The target is UPF0102 protein AVO41_02975 from Piscirickettsiaceae.

Target sequence: MGWFSQRTGQHKERQAARWLKQQGVHIITRNYRCKGGEIDLIGQTQDKILVFFEVKHRQTSDQGHPAEALTPQKQQRLLHAAQRFVQQHPKYQCDPMRFDLLTFLGEQTTPDWWPAAFGGW

Starting nanobody, numbered sequentially along the chain: EVQLLESGGGLVQPGGSLRLSCAASGRTFGISAMAWFRQAPGKERELVSEINILGIKNYADSVKGRFTISRDNSKNTLYLQMNSLKPEDTAVYYCNAEKFRLFGPDSYWGQGTLVTVSS

Modelled complex:
Amino acid sequence: MGWFSQRTGQHKERQAARWLKQQGVHIITRNYRCKGGEIDLIGQTQDKILVFFEVKHRQTSDQGHPAEALTPQKQQRLLHAAQRFVQQHPKYQCDPMRFDLLTFLGEQTTPDWWPAAFGGW
Amino acid sequence: EVQLLESGGGLVQPGGSLRLSCAASGRTFGISAMAWFRQAPGKERELVSEINILGIKNYADSVKGRFTISRDNSKNTLYLQMNSLKPEDTAVYYCNAEKFRLFGPDSYWGQGTLVTVSS
Repeated sequence: MGWFSQRTGQHKERQAARWLKQQGVHIITRNYRCKGGEIDLIGQTQDKILVFFEVKHRQTSDQGHPAEALTPQKQQRLLHAAQRFVQQHPKYQCDPMRFDLLTFLGEQTTPDWWPAAFGGW
Repeated sequence: EVQLLESGGGLVQPGGSLRLSCAASGRTFGISAMAWFRQAPGKERELVSEINILGIKNYADSVKGRFTISRDNSKNTLYLQMNSLKPEDTAVYYCNAEKFRLFGPDSYWGQGTLVTVSS
């Protein structure tokens, strides 16, 4: 099931990017990778908030808050990648920033958007 | 709601040091930036230092090289290490926390702690 879940996740990342554009988010990059981490999507809201998105596909809705499935190790990798991105793109360093989660349930094509879902205080 | 409690203020001689603490409690999930502000008598409140969710730090020019902001996520505590204090640093120091949400930011303030720098 790993490669099927992986392919479904890749489709959902593309769906997420398209949906975010419809919400007015400017997509800066997709599948950002660096040593020690990666981020599914990076975008900026119309209010100039820099947002680091994690996209998750879920088969059922019975798992509690979706951010609880992000391990501390995964959150550290996301944080590291976000830090590297801002180092490489210093024009964003003074913008407000947050980590958001987008979740797709089953075969849904519209994600649930969980702002500031992880990585905060 | 978020509750912020500052401590560590006091009277110190010029050239001395103090360490301010700000303990955050309550519904702290989703805080994405924290800061120290200060207000001297008869003046406007001014930003001293800030730290964001990535750990990027900014300082007012008047305190660069003397003050250091830091945080300890395991204790939900923000710190301001103040070295080489000057009489001009005399002020009430306030802790600030912000959550950046889709429908506008929520901003939270402590009650402040007094720092007096004099002989």

All structures and binding effects here are computed, not measured.

## Design 1: F29N/I53S/L54Y

The binder's Phe29 rests on target Ala117. In CDR2, Ile53 and Leu54 share target Met97 and Phe99, and Leu54 also reaches Phe52, Ala82, Gln83 and Val86. This variant is predicted to lose much of its affinity. No reliable pose emerges; serine may give up hydrophobic packing, and tyrosine may not fit.

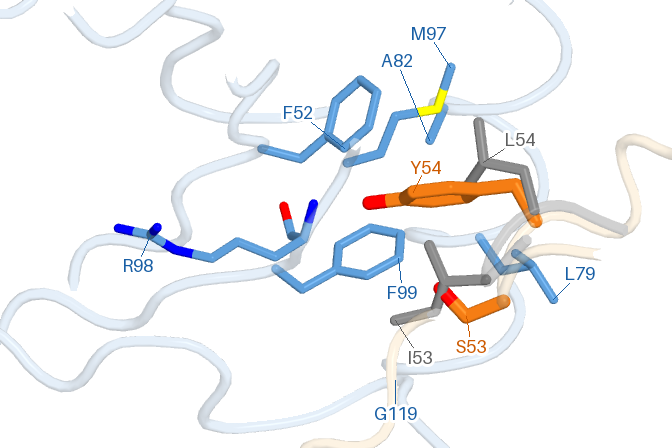
L54Y and I53S overlaid on the parent pose near target Phe52, Met97 and Phe99, with old side chains gray, new ones orange and target residues blue. In every panel, a dashed line is a polar contact in that particular model; the discussion ignores those that don't recur across predictions.

## Design 2: F29S/G30S

In CDR1, Phe29 lies against target Ala117, while Gly30 grazes Ala116. The variant underperforms the parent sequence in predicted binding. Both serines only brush the target. Losing the ring's packing may contribute, though new contacts elsewhere blur the explanation.

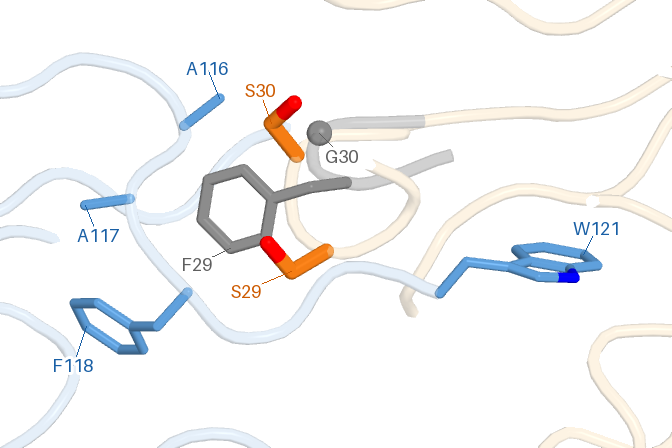
F29S and G30S near target Ala116, Ala117 and Trp121.

## Design 3: T28E/M34R/F100I

The binder's Thr28 skims target Trp121, Met34 packs against that ring, and Phe100 in CDR3 meets target Pro96. With these swaps, modelled binding worsens sharply. The pose is uncertain, but placing two charges near an aromatic contact could be costly.

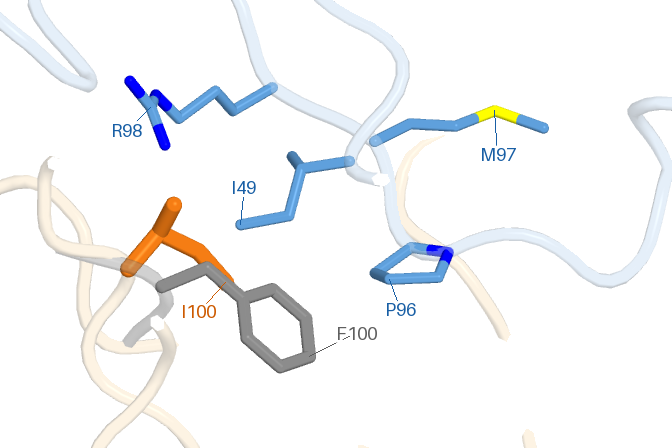
F100I near target Ile49, Pro96 and Arg98.

## Design 4: F29R/S32N/P105K

The binder's Phe29 contacts target Ala117, Ser32 grazes Met97, and Pro105 has no steady partner. This variant gains predicted affinity and becomes the parent sequence. Asn32 now packs against target Arg98 and Phe100 reaches Ile49, while Arg29 touches only lightly and framework Asn76 leaves target Trp121. The added packing may explain the gain, but no single swap can be credited.

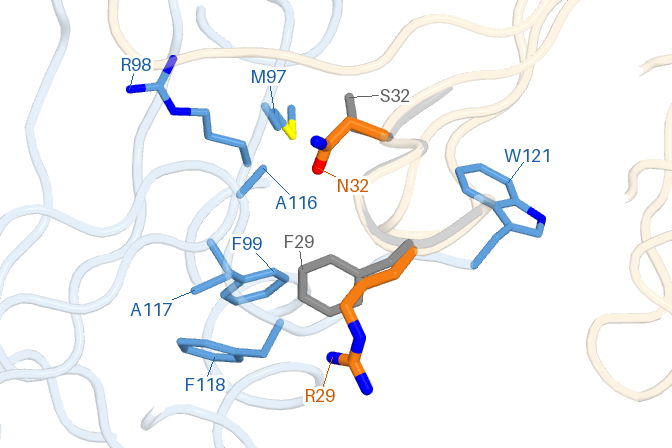
F29R and S32N near target Arg98, Ala117 and Trp121.

## Design 5: K99I/F100Y

In CDR3, Lys99 makes no lasting contact, while Phe100 lies across target Ile49, Pro96 and Arg98. Computed binding falls short of the parent's. Tyr100 keeps the first two partners, but both it and binder Asn32 lose Arg98. Ile99 stays off the target, so any effect it has is probably indirect.

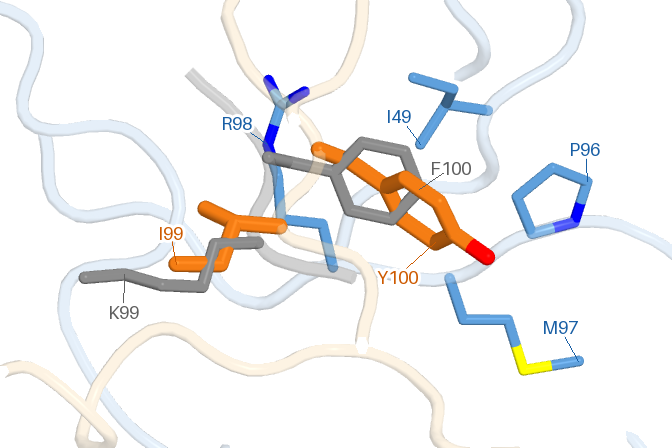
F100Y and K99I near target Ile49, Pro96 and Arg98.

## Design 6: G30S/K99V/F100Y

The same CDR3 pair changes, along with Gly30, which brushes target Ala116. Predicted binding worsens. Tyr100 keeps all of Phe100's partners, although Ser30 has no steady contact and Asn32 again loses target Arg98. Replacing Lys99 with a branched hydrophobe might disturb the loop.

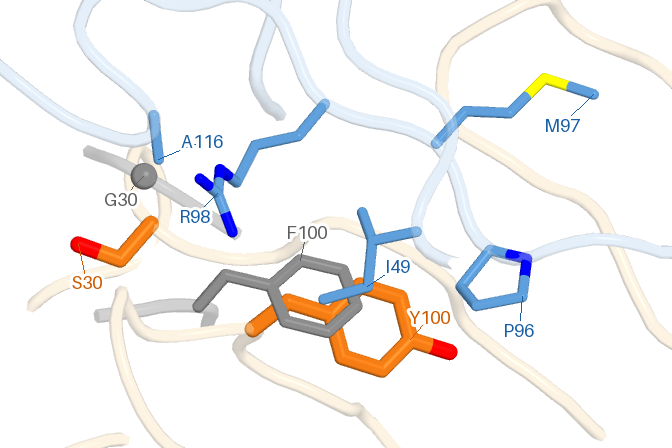
F100Y and G30S near target Pro96, Arg98 and Ala116.

## Design 7: L54N/I56F

The binder's Leu54 sits between a target helix and strands, and Ile56 leans on that helix at Val86. The variant suffers a large predicted loss of affinity and has no dependable pose. Asparagine is close to leucine in size, but burying its amide among nonpolar side chains is probably unfavorable. Phe56 may also crowd the helix.

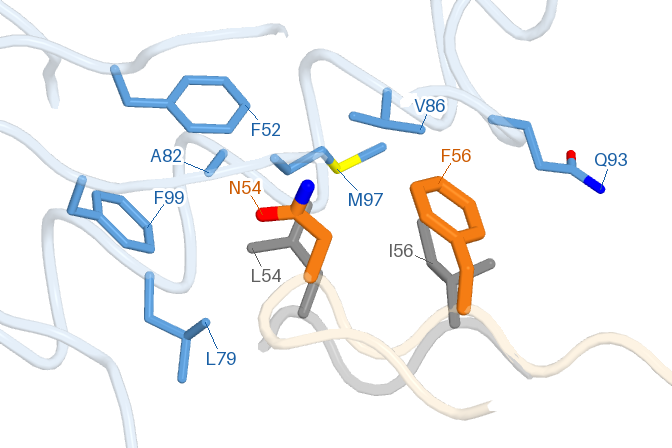
L54N and I56F overlaid on the parent pose near target Phe52, Val86 and Gln93.

## Design 8: N52M/F100R

The binder's Asn52 just reaches target Met97, and Phe100 covers Ile49, Pro96 and Arg98. Modelled binding falls far below the parent's, with no clear pose. Arg100 could be repelled by target Arg98, though Met52 may share the blame.

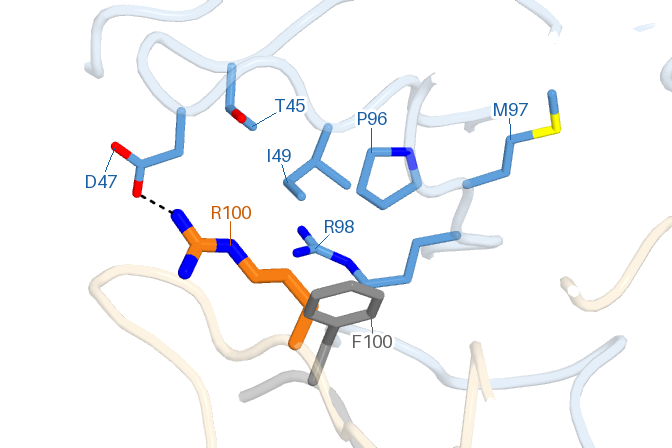
F100R near target Asp47, Ile49 and Arg98.

## Design 9: T28R/G30S/L102M

The binder's Thr28 and Gly30 graze target Trp121 and Ala116, while Leu102 rests on Trp113 and Pro115. Predicted binding holds, and the parent sequence stays. Met102 keeps leucine's partners and adds a backbone hydrogen bond to target Arg98, and binder Arg29 reaches His65. One flexible hydrophobe seems able to replace another here.

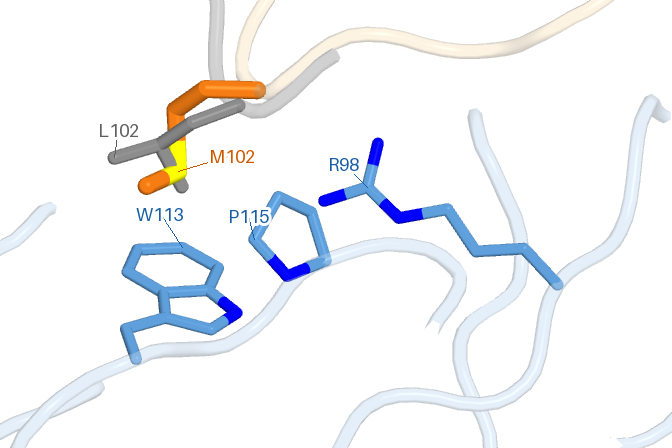
L102M near target Arg98, Trp113 and Pro115.

## Design 10: R29A/N52Y

Both binder residues touch lightly, Arg29 at target Ala117 and Trp121, and Asn52 at Met97. This variant loses predicted affinity heavily and cannot be placed reliably. As in design 8, a larger residue at 52 might displace the neighboring Ile53 and Leu54.

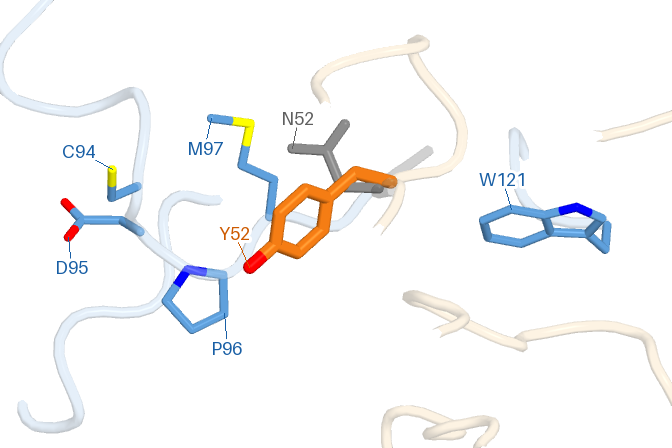
N52Y overlaid on the parent pose near target Cys94, Pro96 and Met97.

## Design 11: A33Y/L54W/F100I

The binder's Ala33 skims target Trp121, Leu54 fills the pocket by Phe52, and Phe100 spans Ile49, Pro96 and Arg98. Computed binding trails the parent's badly, leaving no trustworthy pose. Tryptophan may overfill the pocket, although the other swaps could contribute.

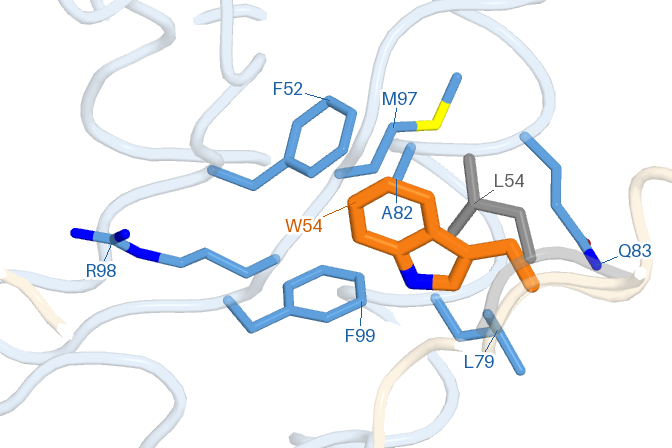
L54W overlaid on the parent pose near target Phe52, Ala82 and Phe99.

## Design 12: R29S/N58K/F100Y

The binder's Arg29 brushes target Ala117 and Trp121, Asn58 brushes Cys94, and Phe100 lies on the patch around Pro96. Modelled binding holds, and the swaps are not kept. Ser29 loses contact, Lys58 stays peripheral, Tyr100 keeps only Pro96, and Asn32 leaves target Arg98. Since Tyr100 is tolerated here, replacing Lys99 becomes the likelier problem in designs 5 and 6.

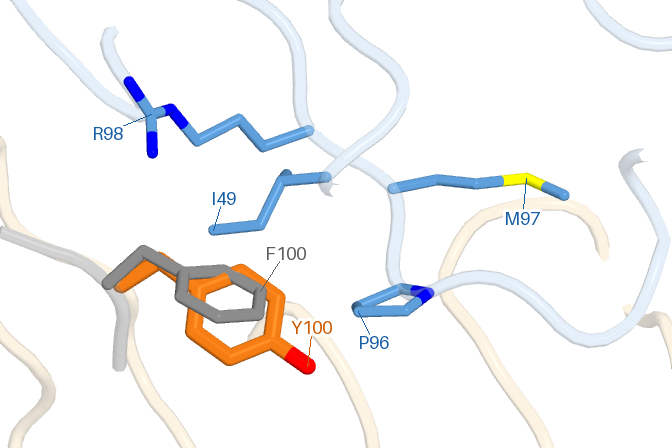
F100Y near target Ile49, Pro96 and Arg98.

## Design 13: F100V/R101G

In CDR3, Phe100 contacts target Ile49, Pro96 and Arg98, while Arg101 grazes Arg98 and Pro115. The variant gains predicted affinity and becomes the parent sequence. Val100 retains Ile49 and Arg98, and the Gly101 backbone hydrogen-bonds to Arg98, which binder Asn32 no longer packs against. Less bulk and less positive charge may together help the loop settle beside this arginine.

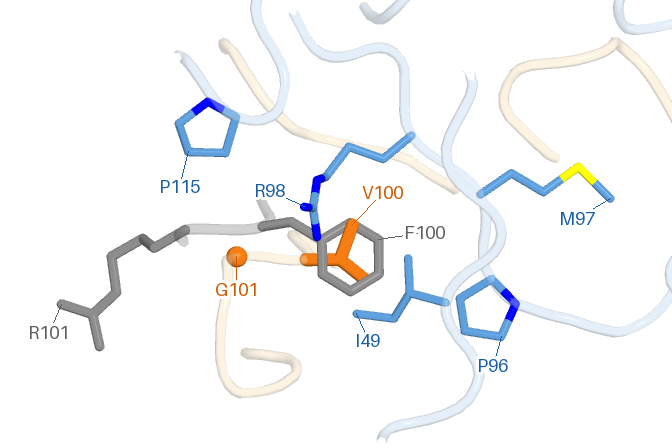
F100V and R101G near target Ile49, Arg98 and Pro115.

## Design 14: M34L/N58K

The binder's Met34 sits against target Trp121, and Asn58 now lacks a steady partner. Predicted binding parallels that of the parent, which stays. Leu34 keeps the tryptophan contact, probably because it is similarly nonpolar, and Lys58 merely grazes target Cys94.

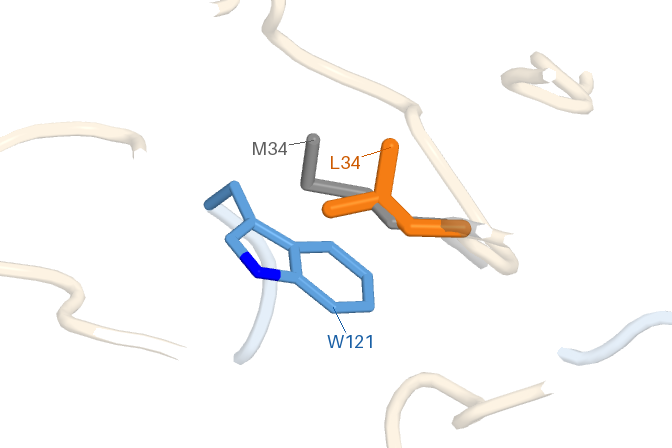
M34L beside target Trp121.

## Design 15: I31H/M34E/L102M

The binder's Ile31 and Met34 both contact target Trp121, and Leu102 meets Trp113 and Pro115. Computed binding worsens. His31 trades Trp121 for other contacts, including hydrogen bonds to the target backbone at Ala116 and Phe118, while Glu34 and Met102 keep the old partners. Met102 is tolerated in design 9, so more polar surroundings for Trp121 are the likelier cost.

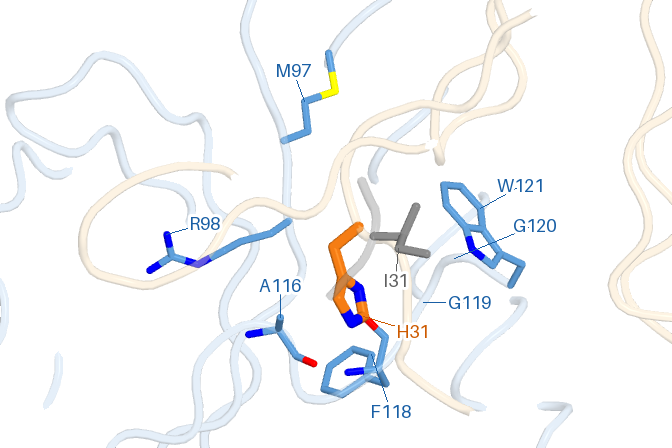
I31H near target Ala116, Phe118 and Trp121.

## Design 16: R29E/L54F

In this parent, Arg29 hydrogen-bonds to the backbone of target Ala117, and Leu54 occupies its usual pocket. The variant loses much of its predicted affinity, and its pose is unresolved. Glutamate cannot donate that bond, and phenylalanine, though hydrophobic, may be too bulky for the pocket.

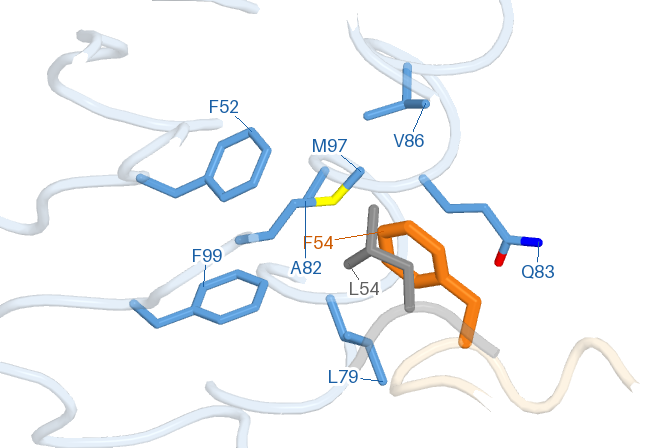
L54F near target Phe52, Val86 and Phe99.

## Design 17: R29Y/A33G/K105R

The binder's Arg29 bonds to target Ala117, while Ala33 and Lys105 lightly touch Trp121 and Pro96. The variant underperforms the parent in modelled binding. Tyr29 and Gly33 only skim Trp121, while Arg105 packs against Pro96. The lost hydrogen bond or a looser CDR1 may outweigh that addition.

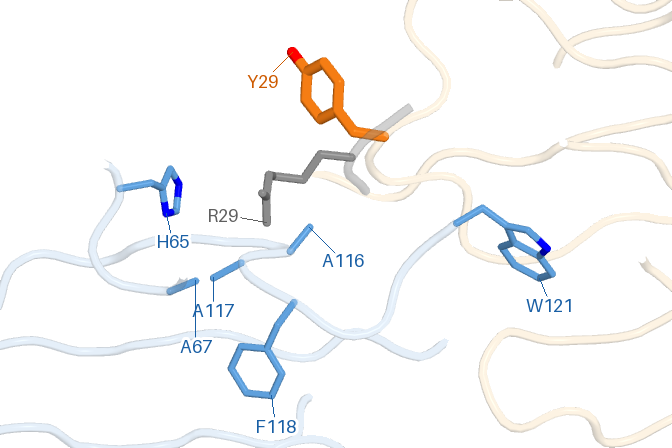
R29Y near target His65, Ala117 and Trp121.

## Design 18: V100W/G101D

The binder's Val100 contacts target Ile49 and Arg98, and Gly101 bonds to Arg98 through its backbone. Predicted binding worsens. Trp100 lies on Ile49 and Pro96, and Asp101 loses the hydrogen bond without forming a salt bridge. The larger pair probably fits less well against Arg98, despite the complementary charge.

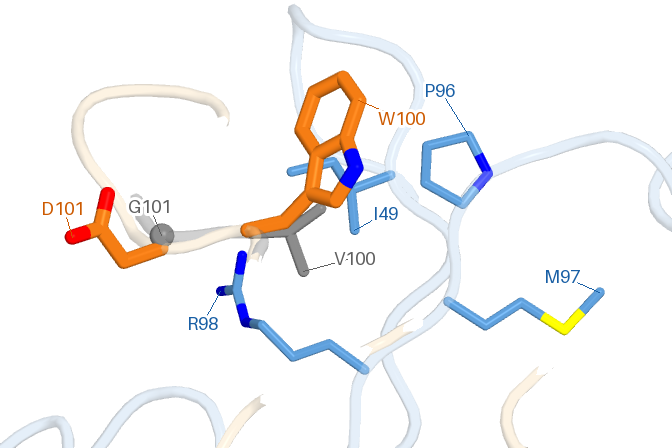
V100W and G101D near target Ile49, Pro96 and Arg98.

## Design 19: R29Y/G101R

The binder's Arg29 and Gly101 hydrogen-bond to target Ala117 and Arg98, respectively. This variant loses predicted affinity. Tyr29 bonds to the target's Ala116 backbone instead, Arg101 keeps the backbone bond, and Leu102 and Gly104 add others to target Arg98 and Asp47. These contacts do not explain the loss.

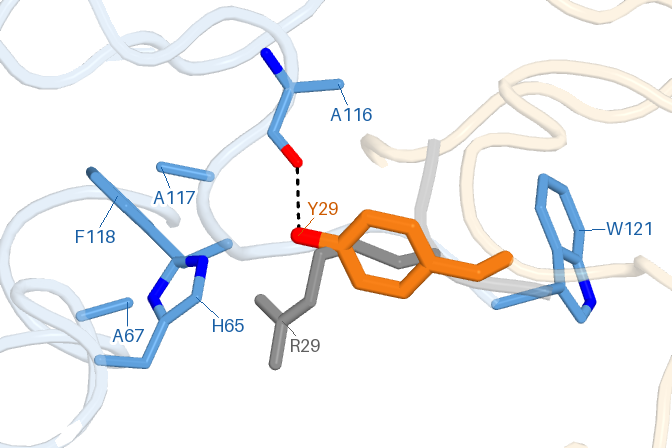
R29Y near target Ala116, Ala117 and Trp121.

## What the target wants

The best design is number 13, which carries F29R/S32N/F100V/R101G/P105K. It is predicted to bind far better than the start, with moderate confidence in the modelled interface.

Final sequence: EVQLLESGGGLVQPGGSLRLSCAASGRTRGINAMAWFRQAPGKERELVSEINILGIKNYADSVKGRFTISRDNSKNTLYLQMNSLKPEDTAVYYCNAEKVGLFGKDSYWGQGTLVTVSS

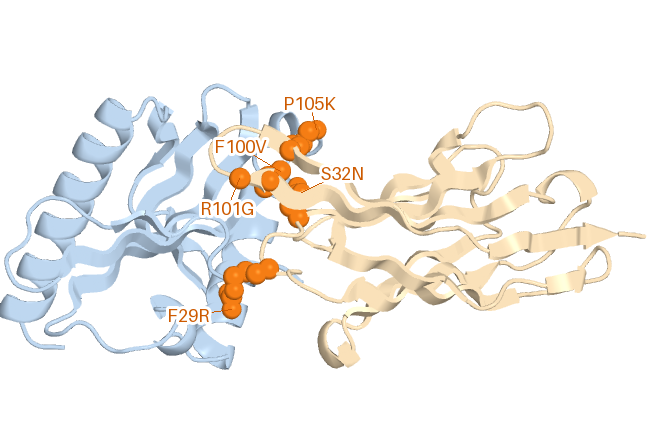
The final complex, with the target pale blue, the binder pale orange and side chains that differ from the start as orange spheres.

The predictions favor a mostly aliphatic interface. Binder Ile53 and Leu54 cover the hydrophobic site around target Phe52, Met97 and Phe99. Ile31 and a methionine or leucine at 34 pack against target Trp121, alongside framework Arg71. In CDR3, the compact Val100 and Gly101 suit target Ile49 and Arg98, and leucine or methionine at 102 covers Trp113 and Pro115. Binder Arg29 offers a hydrogen bond to the target backbone, though serine is tolerated there in one combination.

The predictions argue against aromatic or polar replacements for Leu54, larger residues at 52, charge at 34, and branched hydrophobes in place of Lys99. Each of these swaps comes with others, so the warnings are inferences from recurring patterns.